User: A loop glutamate with acidic neighbours marks this site on the N-terminal domain of a Listeria monocytogenes histidine kinase.

The target is: MTKTIREMCLRYTDLSEHDIDELIHTAQSLSVSAMYQDVDVFIDVYNKLTSEALVIHHTPPKTTKSLYKNKVVGETALRSNEPGVLRTLETGMNSNDLLAKTQENVLIRQKVYPIRNKQRVIAVLILENDISAEIKAHFEIDNEETAYRNVSTTLSAMSKLTDSITDQLDDAILI

The starting minibinder is: RAIQYELQPNPAYDRALEDFRRALRRAGSREERERANREYIRRARAAGQPDFPDWLGNILLEILA

Co-folded model of the target and the binder:
């Protein structure tokens, strides 16, 4: 039986009932929204007992298969594995263009944005894009003979480029 | 849920990459682009760019296969 957002927040967080209600509303809105149709979307909160992130919600993409086969809601996102998540939870600063792999070994770009109630960060919104096709296209264009030697260089260049123009809406998520 | 990779700062590598991008913008021929690429590879190796984790290399090989 899947724990509810309310049950997890009451047990593991210092969030108020109003904060929890805002997160439930946000999760419901994501489930029916036309926004983010082609990405996996998560909500995490700070777990006061472990000092790690707790995954409280997942909205899979509506137009493609989810990058995740196994359930993630209720699981811990460790600081050691996903420092960008904790950084945004703790500082309220966006963490954009993070390179990561999923638990099913899919290479992704992760974007992490604060969810606020008034001025307080109460959770984070996380978007995950599969970048396999983008990487493949890049190497097919640049001559496959040298592609392997340039892998780290290419990924460094991609990770240091500024955010995509299409990500501007993600910064506006407030409660 | 995921394992993140963060590139450690390396100023010599960063400068080599910046110079490479500039050289490519100015290049007018295939020969000029190939020369820029060879110079970039040499400087990147000299800067000692950090090793990336084995899982990243393995995934990239699968993508390119």
């Amino acid at each position: 039986m899947t724990k509810t957002i309310r049950e997890m927040c009451l047990r593991y967080t210092d969030l108020s009932e109003h904060d929890i209600d805002e997160l439930i509303h946000t999760a419901q809105s994501l489930s029916v929204s036309a926004m983010y149709q082609d990405v996996d979307v998560f909500i995490d909160v700070y777990n006061k007992l472990t000092s790690e992130a707790l995954v409280i919600h997942h909205t899979p993409p509506k137009t493609t298969k989810s990058l995740y086969k196994n359930k993630v809601v209720g699981e811990t996102a460790l600081r050691s594995n996903e420092p960008g998540v904790l950084r945004t939870l703790e500082t309220g600063m966006n963490s954009n263009d993070l390179l990561a792999k999923t638990q099913e070994n899919v290479l992704i770009r992760q974007k992490v944005y604060p969810i606020r109630n008034k001025q307080r960060v109460i959770a984070v919104l996380i978007l995950e894009n599969d970048i396999s096709a983008e990487i493949k296209a890049h190497f097919e264009i640049d001559n496959e003979e040298t592609a392997y030697r340039n892998v780290s260089t290419t990924l460094s260049a991609m990770s240091k480029l500024t955010d995509s123009i299409t990500d501007q809406l993600d910064d506006a998520i407030l409660i | 849920r995921a394992i993140q990779y963060e590139l450690q700062p390396n100023p010599a590598y960063d400068r080599a990459l910046e110079d490479f991008r500039r050289a490519l913008r100015r290049a007018g021929s295939r020969e000029e682009r190939e020369r820029a690429n060879r110079e970039y590879i040499r400087r990147a190796r000299a800067a000692g760019q950090p090793d990336f984790p084995d899982w990243l290399g393995n995934i990239l090989l699968e993508i390119l296969a």

What do the binder mutations Y5F and Y13F do?

Advisor: All structures and binding outcomes here are computed, not measured. This variant ranks about level with the start. Loop residue Tyr5 and first-helix Tyr13 each lose a hydroxyl, but neither design docks reliably enough to interpret.

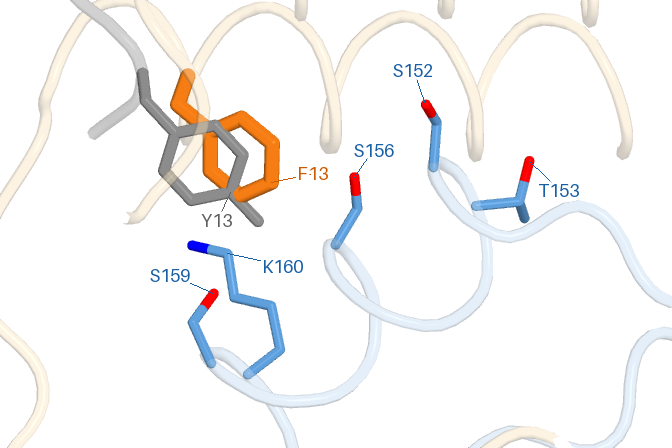
Y13F near target Ser152, Thr153 and Ser156, with the old side chain gray, the new orange and target residues blue. The close-ups each come from a single predicted structure, whose polar contacts are dashed; the description keeps to bonds found in a majority of the models.

User: What about E18R, in the first helix?

Advisor: Predicted affinity is essentially unchanged. The charge reverses, but placement stays uncertain.

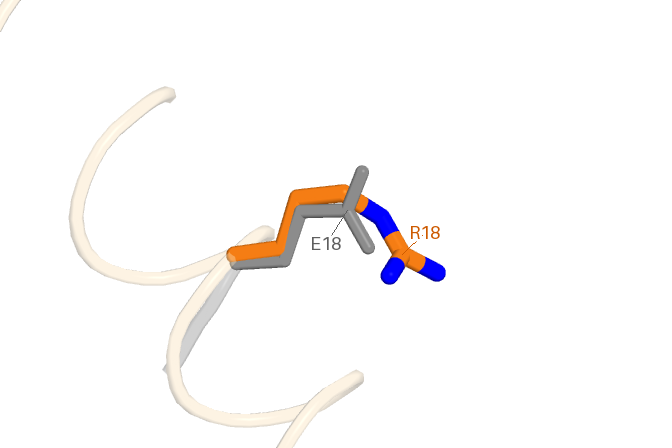
E18R in an overlay, with no target residue close enough to draw.

User: And R1Q with Y5F?

Advisor: The pair ranks lower. Y5F was tolerated earlier, so losing the charge of N-terminal Arg1 may matter, though there is no dependable pose to check.

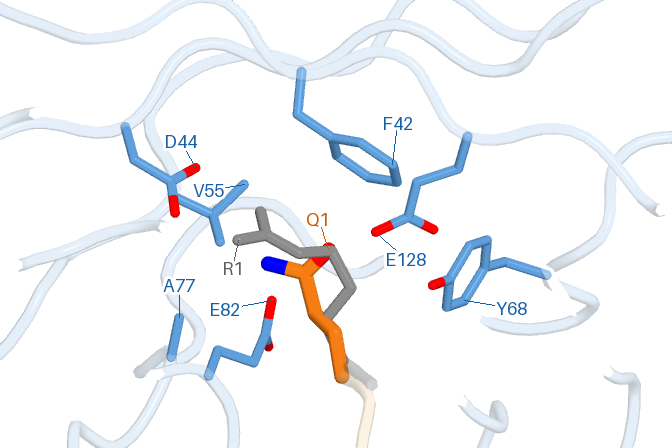
R1Q near target Asp44, Glu82 and Glu128.

User: How about Q4E with R33K?

Advisor: Predicted affinity rises, and this variant becomes the incumbent, our best so far. A defined pose emerges: Glu4, in the binder's strand, hydrogen-bonds to the backbones of target Asn81 and Gly84 and lies against Glu82, Pro83, Leu98 and Gln110, despite sharing Glu82's charge. Lys33, in the second helix, makes no lasting contact. Neither mutation can be credited alone.

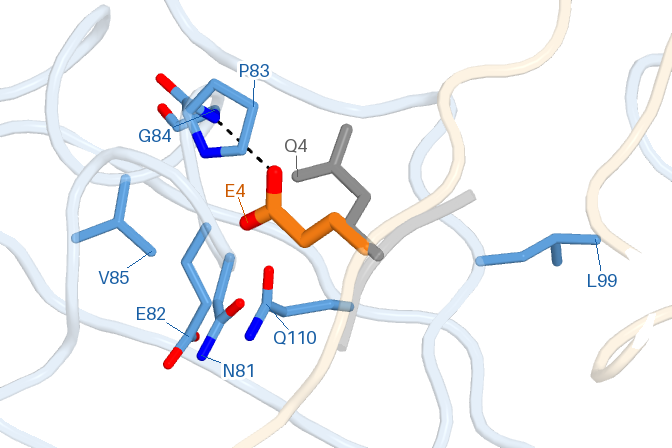
Q4E near target Asn81, Glu82, Pro83 and Gly84.

User: What does E18R do on this background?

Advisor: It is predicted to impair binding. Glu18 had no stable target partner, so contacts don't explain why the docking turns uncertain.

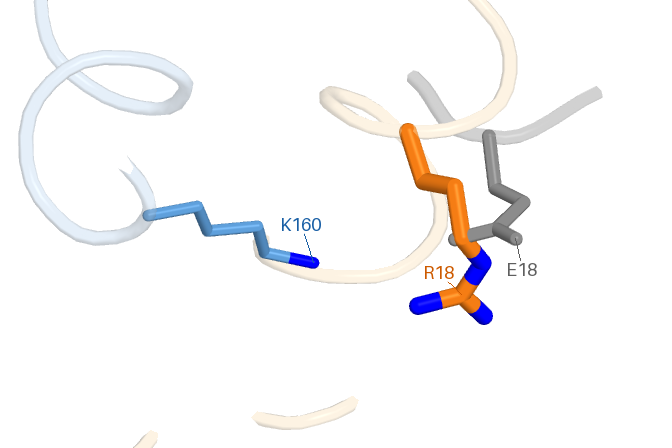
E18R overlaid near target Lys160.

User: And Q49N, in a loop?

Advisor: The variant is predicted to bind much more tightly and becomes the incumbent. Gln49 only grazed target Ser152, and the shorter Asn49 has no persistent contact, but the binder shifts. Its Leu7 leaves target Asp97 for Leu155, its Pro9 meets Ser156 and its Asp14 meets Tyr148, while Glu4 leaves target Leu98. The benefit probably comes from this repositioning.

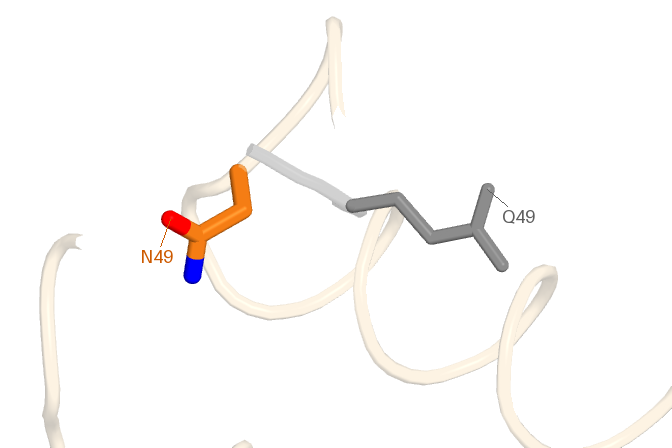
Q49N in an overlay, with no target residue within drawing range.

User: What follows from Y5N?

Advisor: Predicted affinity falls sharply. Tyr5 formed a backbone hydrogen bond with target Leu99, and with Asn5 the pose is no longer dependable. Asparagine could make the same bond, so perhaps the aromatic ring supports the binder's local shape.

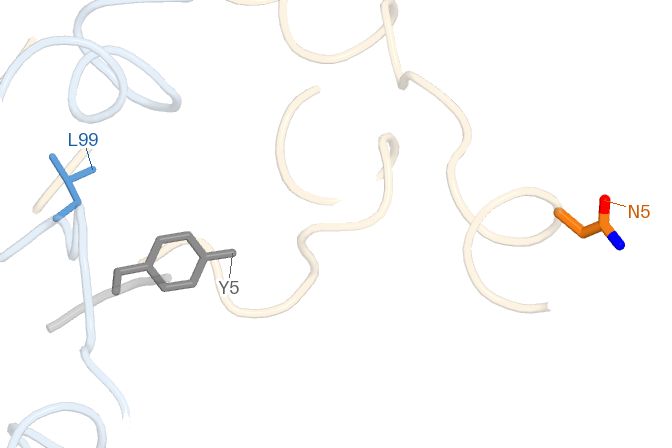
Y5N overlaid beside target Leu99.

User: What about R1D with E4S?

Advisor: Together they are predicted to diminish binding greatly. Arg1 formed salt bridges with target Asp44, Glu82 and Glu128, lay against Phe42, Tyr68 and Val72, and bonded to Gln103 through its backbone. Asp1 loses all this and brings negative charge near Glu82. Ser4 keeps target Asn81 and Ala100 but loses the Gly84 bond and packing around Pro83. The charge reversal is a likely culprit, though it isn't isolated.

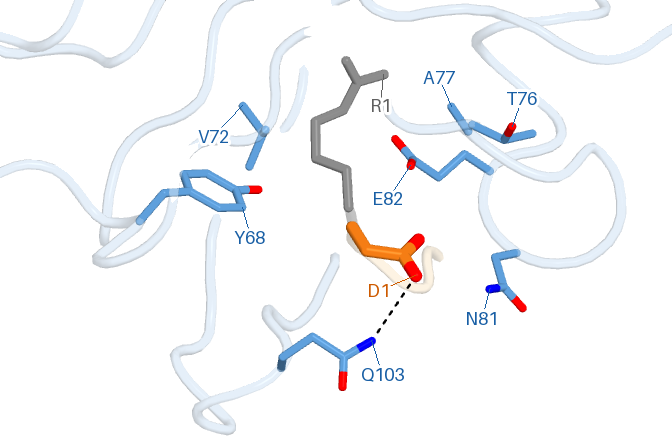
R1D near target Tyr68, Glu82 and Gln103.

User: And reverting position 4 with E4Q?

Advisor: The ranking hardly moves. Gln4 keeps the bonds to target Asn81 and Gly84 and the packing against Glu82 and Pro83, without the like charge. Here, length and hydrogen bonding seem to matter more than charge. The incumbent retains Glu4.

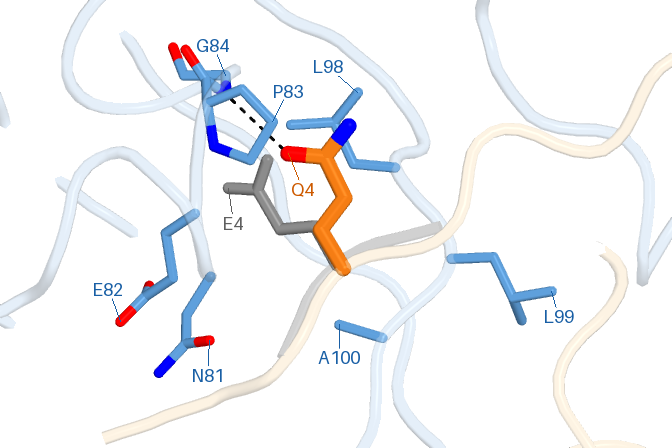
E4Q near target Asn81, Glu82, Pro83 and Gly84.

User: How do L7G and E18R fare together?

Advisor: They rank far lower. Leu7 rested on target Leu155, and Glu18 on Tyr148 near Glu144; the variant has no reliable placement. Glycine removes a hydrophobic contact and may loosen the loop, but this pair cannot separate the causes.

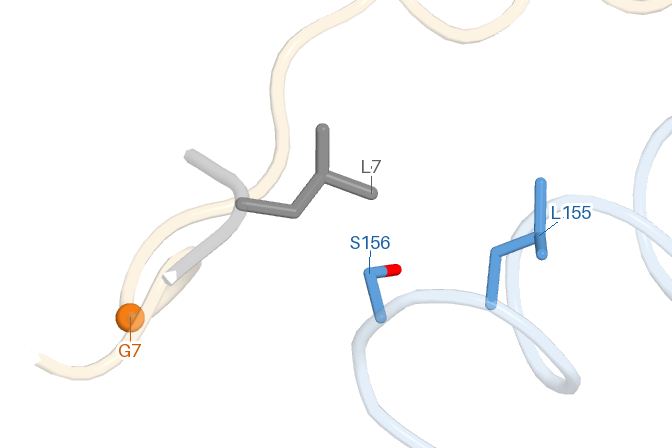
L7G overlaid near target Leu155 and Ser156.

User: And E18R alone, in the shifted pose?

Advisor: It is predicted to boost binding and joins the incumbent. Arg18 lies against target Glu144 and Tyr148, plausibly relieving Glu18's repulsion with Glu144. Binder Leu17 also gains Tyr148, while Leu60 leaves target Ile135. Position 18 lacked these neighbours before the shift, which may explain the different outcomes. This result also points to L7G as the previous variant's problem.

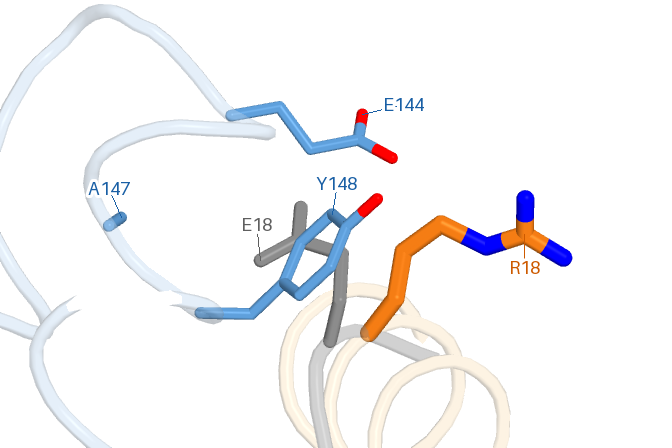
E18R near target Glu144, Ala147 and Tyr148.

User: What does W55P do in the third helix?

Advisor: Predicted affinity drops steeply. Trp55 covered target Ala100 and Lys101, and with proline the docking becomes uncertain. Proline removes the broad ring and constrains the backbone; either could be responsible.

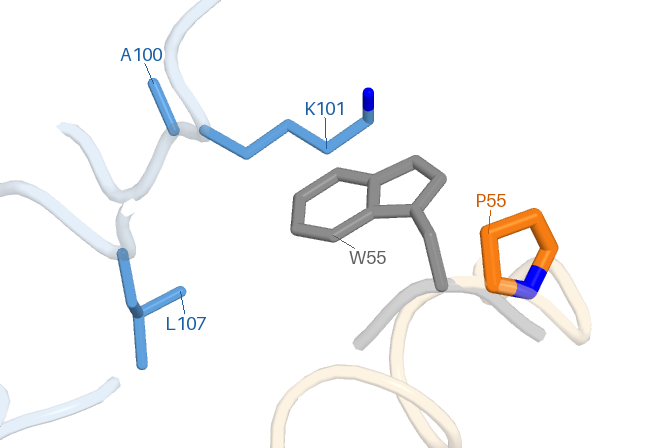
W55P overlaid near target Ala100, Lys101 and Leu107.

User: And E6D with I59V?

Advisor: This variant is predicted to bind more weakly. Both side chains shorten. Loop residue Glu6 only brushed target Arg87, and Asp6 loses that touch. In the third helix, Ile59 reached target Lys101, Asn105 and Leu107, whereas Val59 reaches only Leu107. Reduced packing is a plausible cause, but the mutations aren't separated.

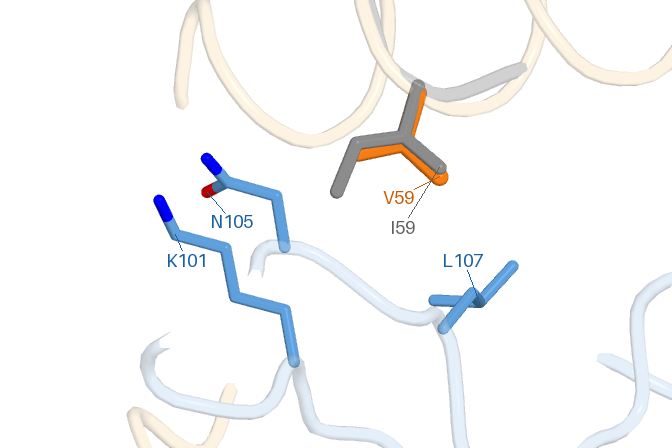
I59V near target Lys101, Asn105 and Leu107.

User: How about A2S, in the strand?

Advisor: It ranks much lower. Ala2 nestled against target Glu82 and hydrogen-bonded to it through the backbone; Ser2 keeps no consistent contact. The added hydroxyl may disturb that close fit.

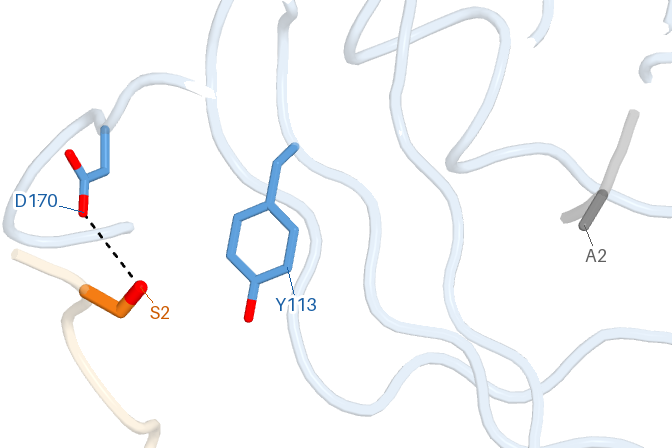
A2S in an overlay, near target Tyr113 and Asp170.

User: And D14L, in the first helix?

Advisor: Predicted affinity holds about steady, so Asp14 stays. Leucine keeps the contact with target Tyr148 and trades a hydrogen bond to Ser152 for packing against Arg149, apparently an even exchange.

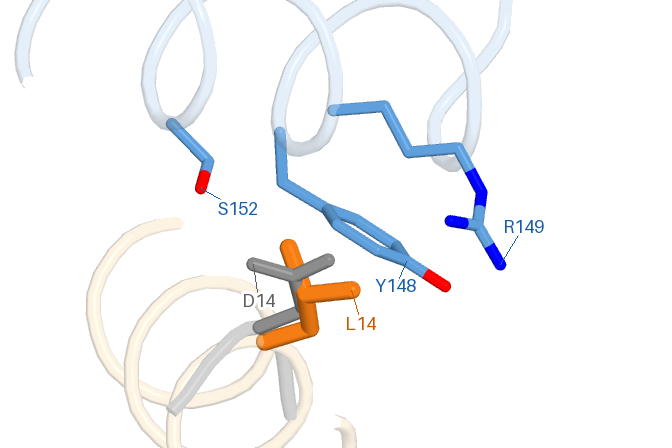
D14L near target Tyr148, Arg149 and Ser152.

User: What about P9R, in the loop?

Advisor: It ranks about the same, and Pro9 stays. Proline lay against target Ser156, while arginine hydrogen-bonds to Ser152 and Thr153. The cost of ordering a flexible side chain may offset those bonds.

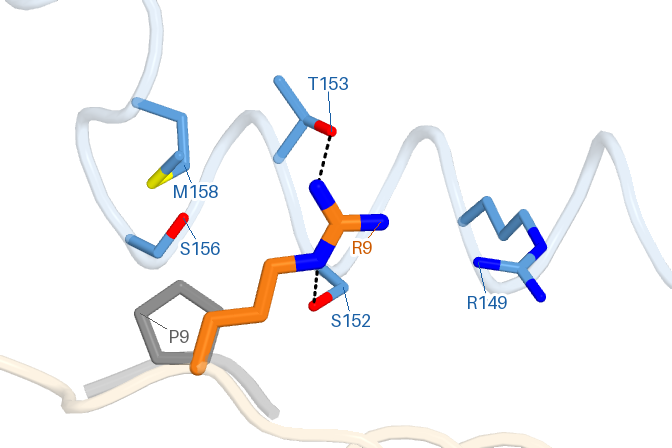
P9R near target Ser152, Thr153 and Ser156.

User: Which design is best overall?

Advisor: The one carrying Q4E, E18R, R33K and Q49N, which ranks far higher than the start and has a confidently modelled interface.

Its sequence is: RAIEYELQPNPAYDRALRDFRRALRRAGSREEKERANREYIRRARAAGNPDFPDWLGNILLEILA

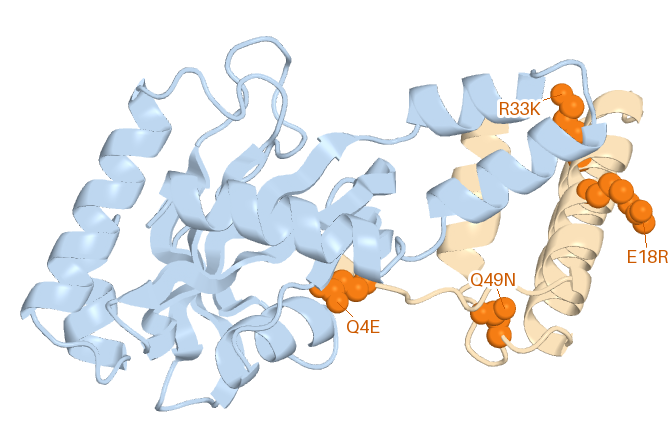
The final complex, target pale blue and binder pale orange, with side chains that differ from the start as orange spheres.

User: So what does this target want from a binder?

Advisor: The predictions favor an N-terminal segment whose backbone pairs with target Asn81, Leu99, Lys101 and Gln103. On the binder, they favor Arg1 facing the acidic cluster of Asp44, Glu82 and Glu128, then alanine at 2, glutamate or glutamine at 4, tyrosine at 5 and leucine at 7.

In the first helix, they favor arginine at 18 when it faces target Glu144 and Tyr148. Binder Arg21 and Arg22, never varied, add bonds to the backbones of Phe139 and Ile141 and a salt bridge to Glu144, respectively. The third helix supplies bulky hydrophobic side chains, including Trp55 and Ile59 around target Lys101. Asn49 seems to help indirectly, while positions 9 and 14 tolerate the alternatives tried.

The predictions disfavor serine at 2, asparagine at 5 and proline at 55. On the less certain evidence of paired mutations, they also argue against losing the positive charge at 1 or shrinking positions 7 and 59.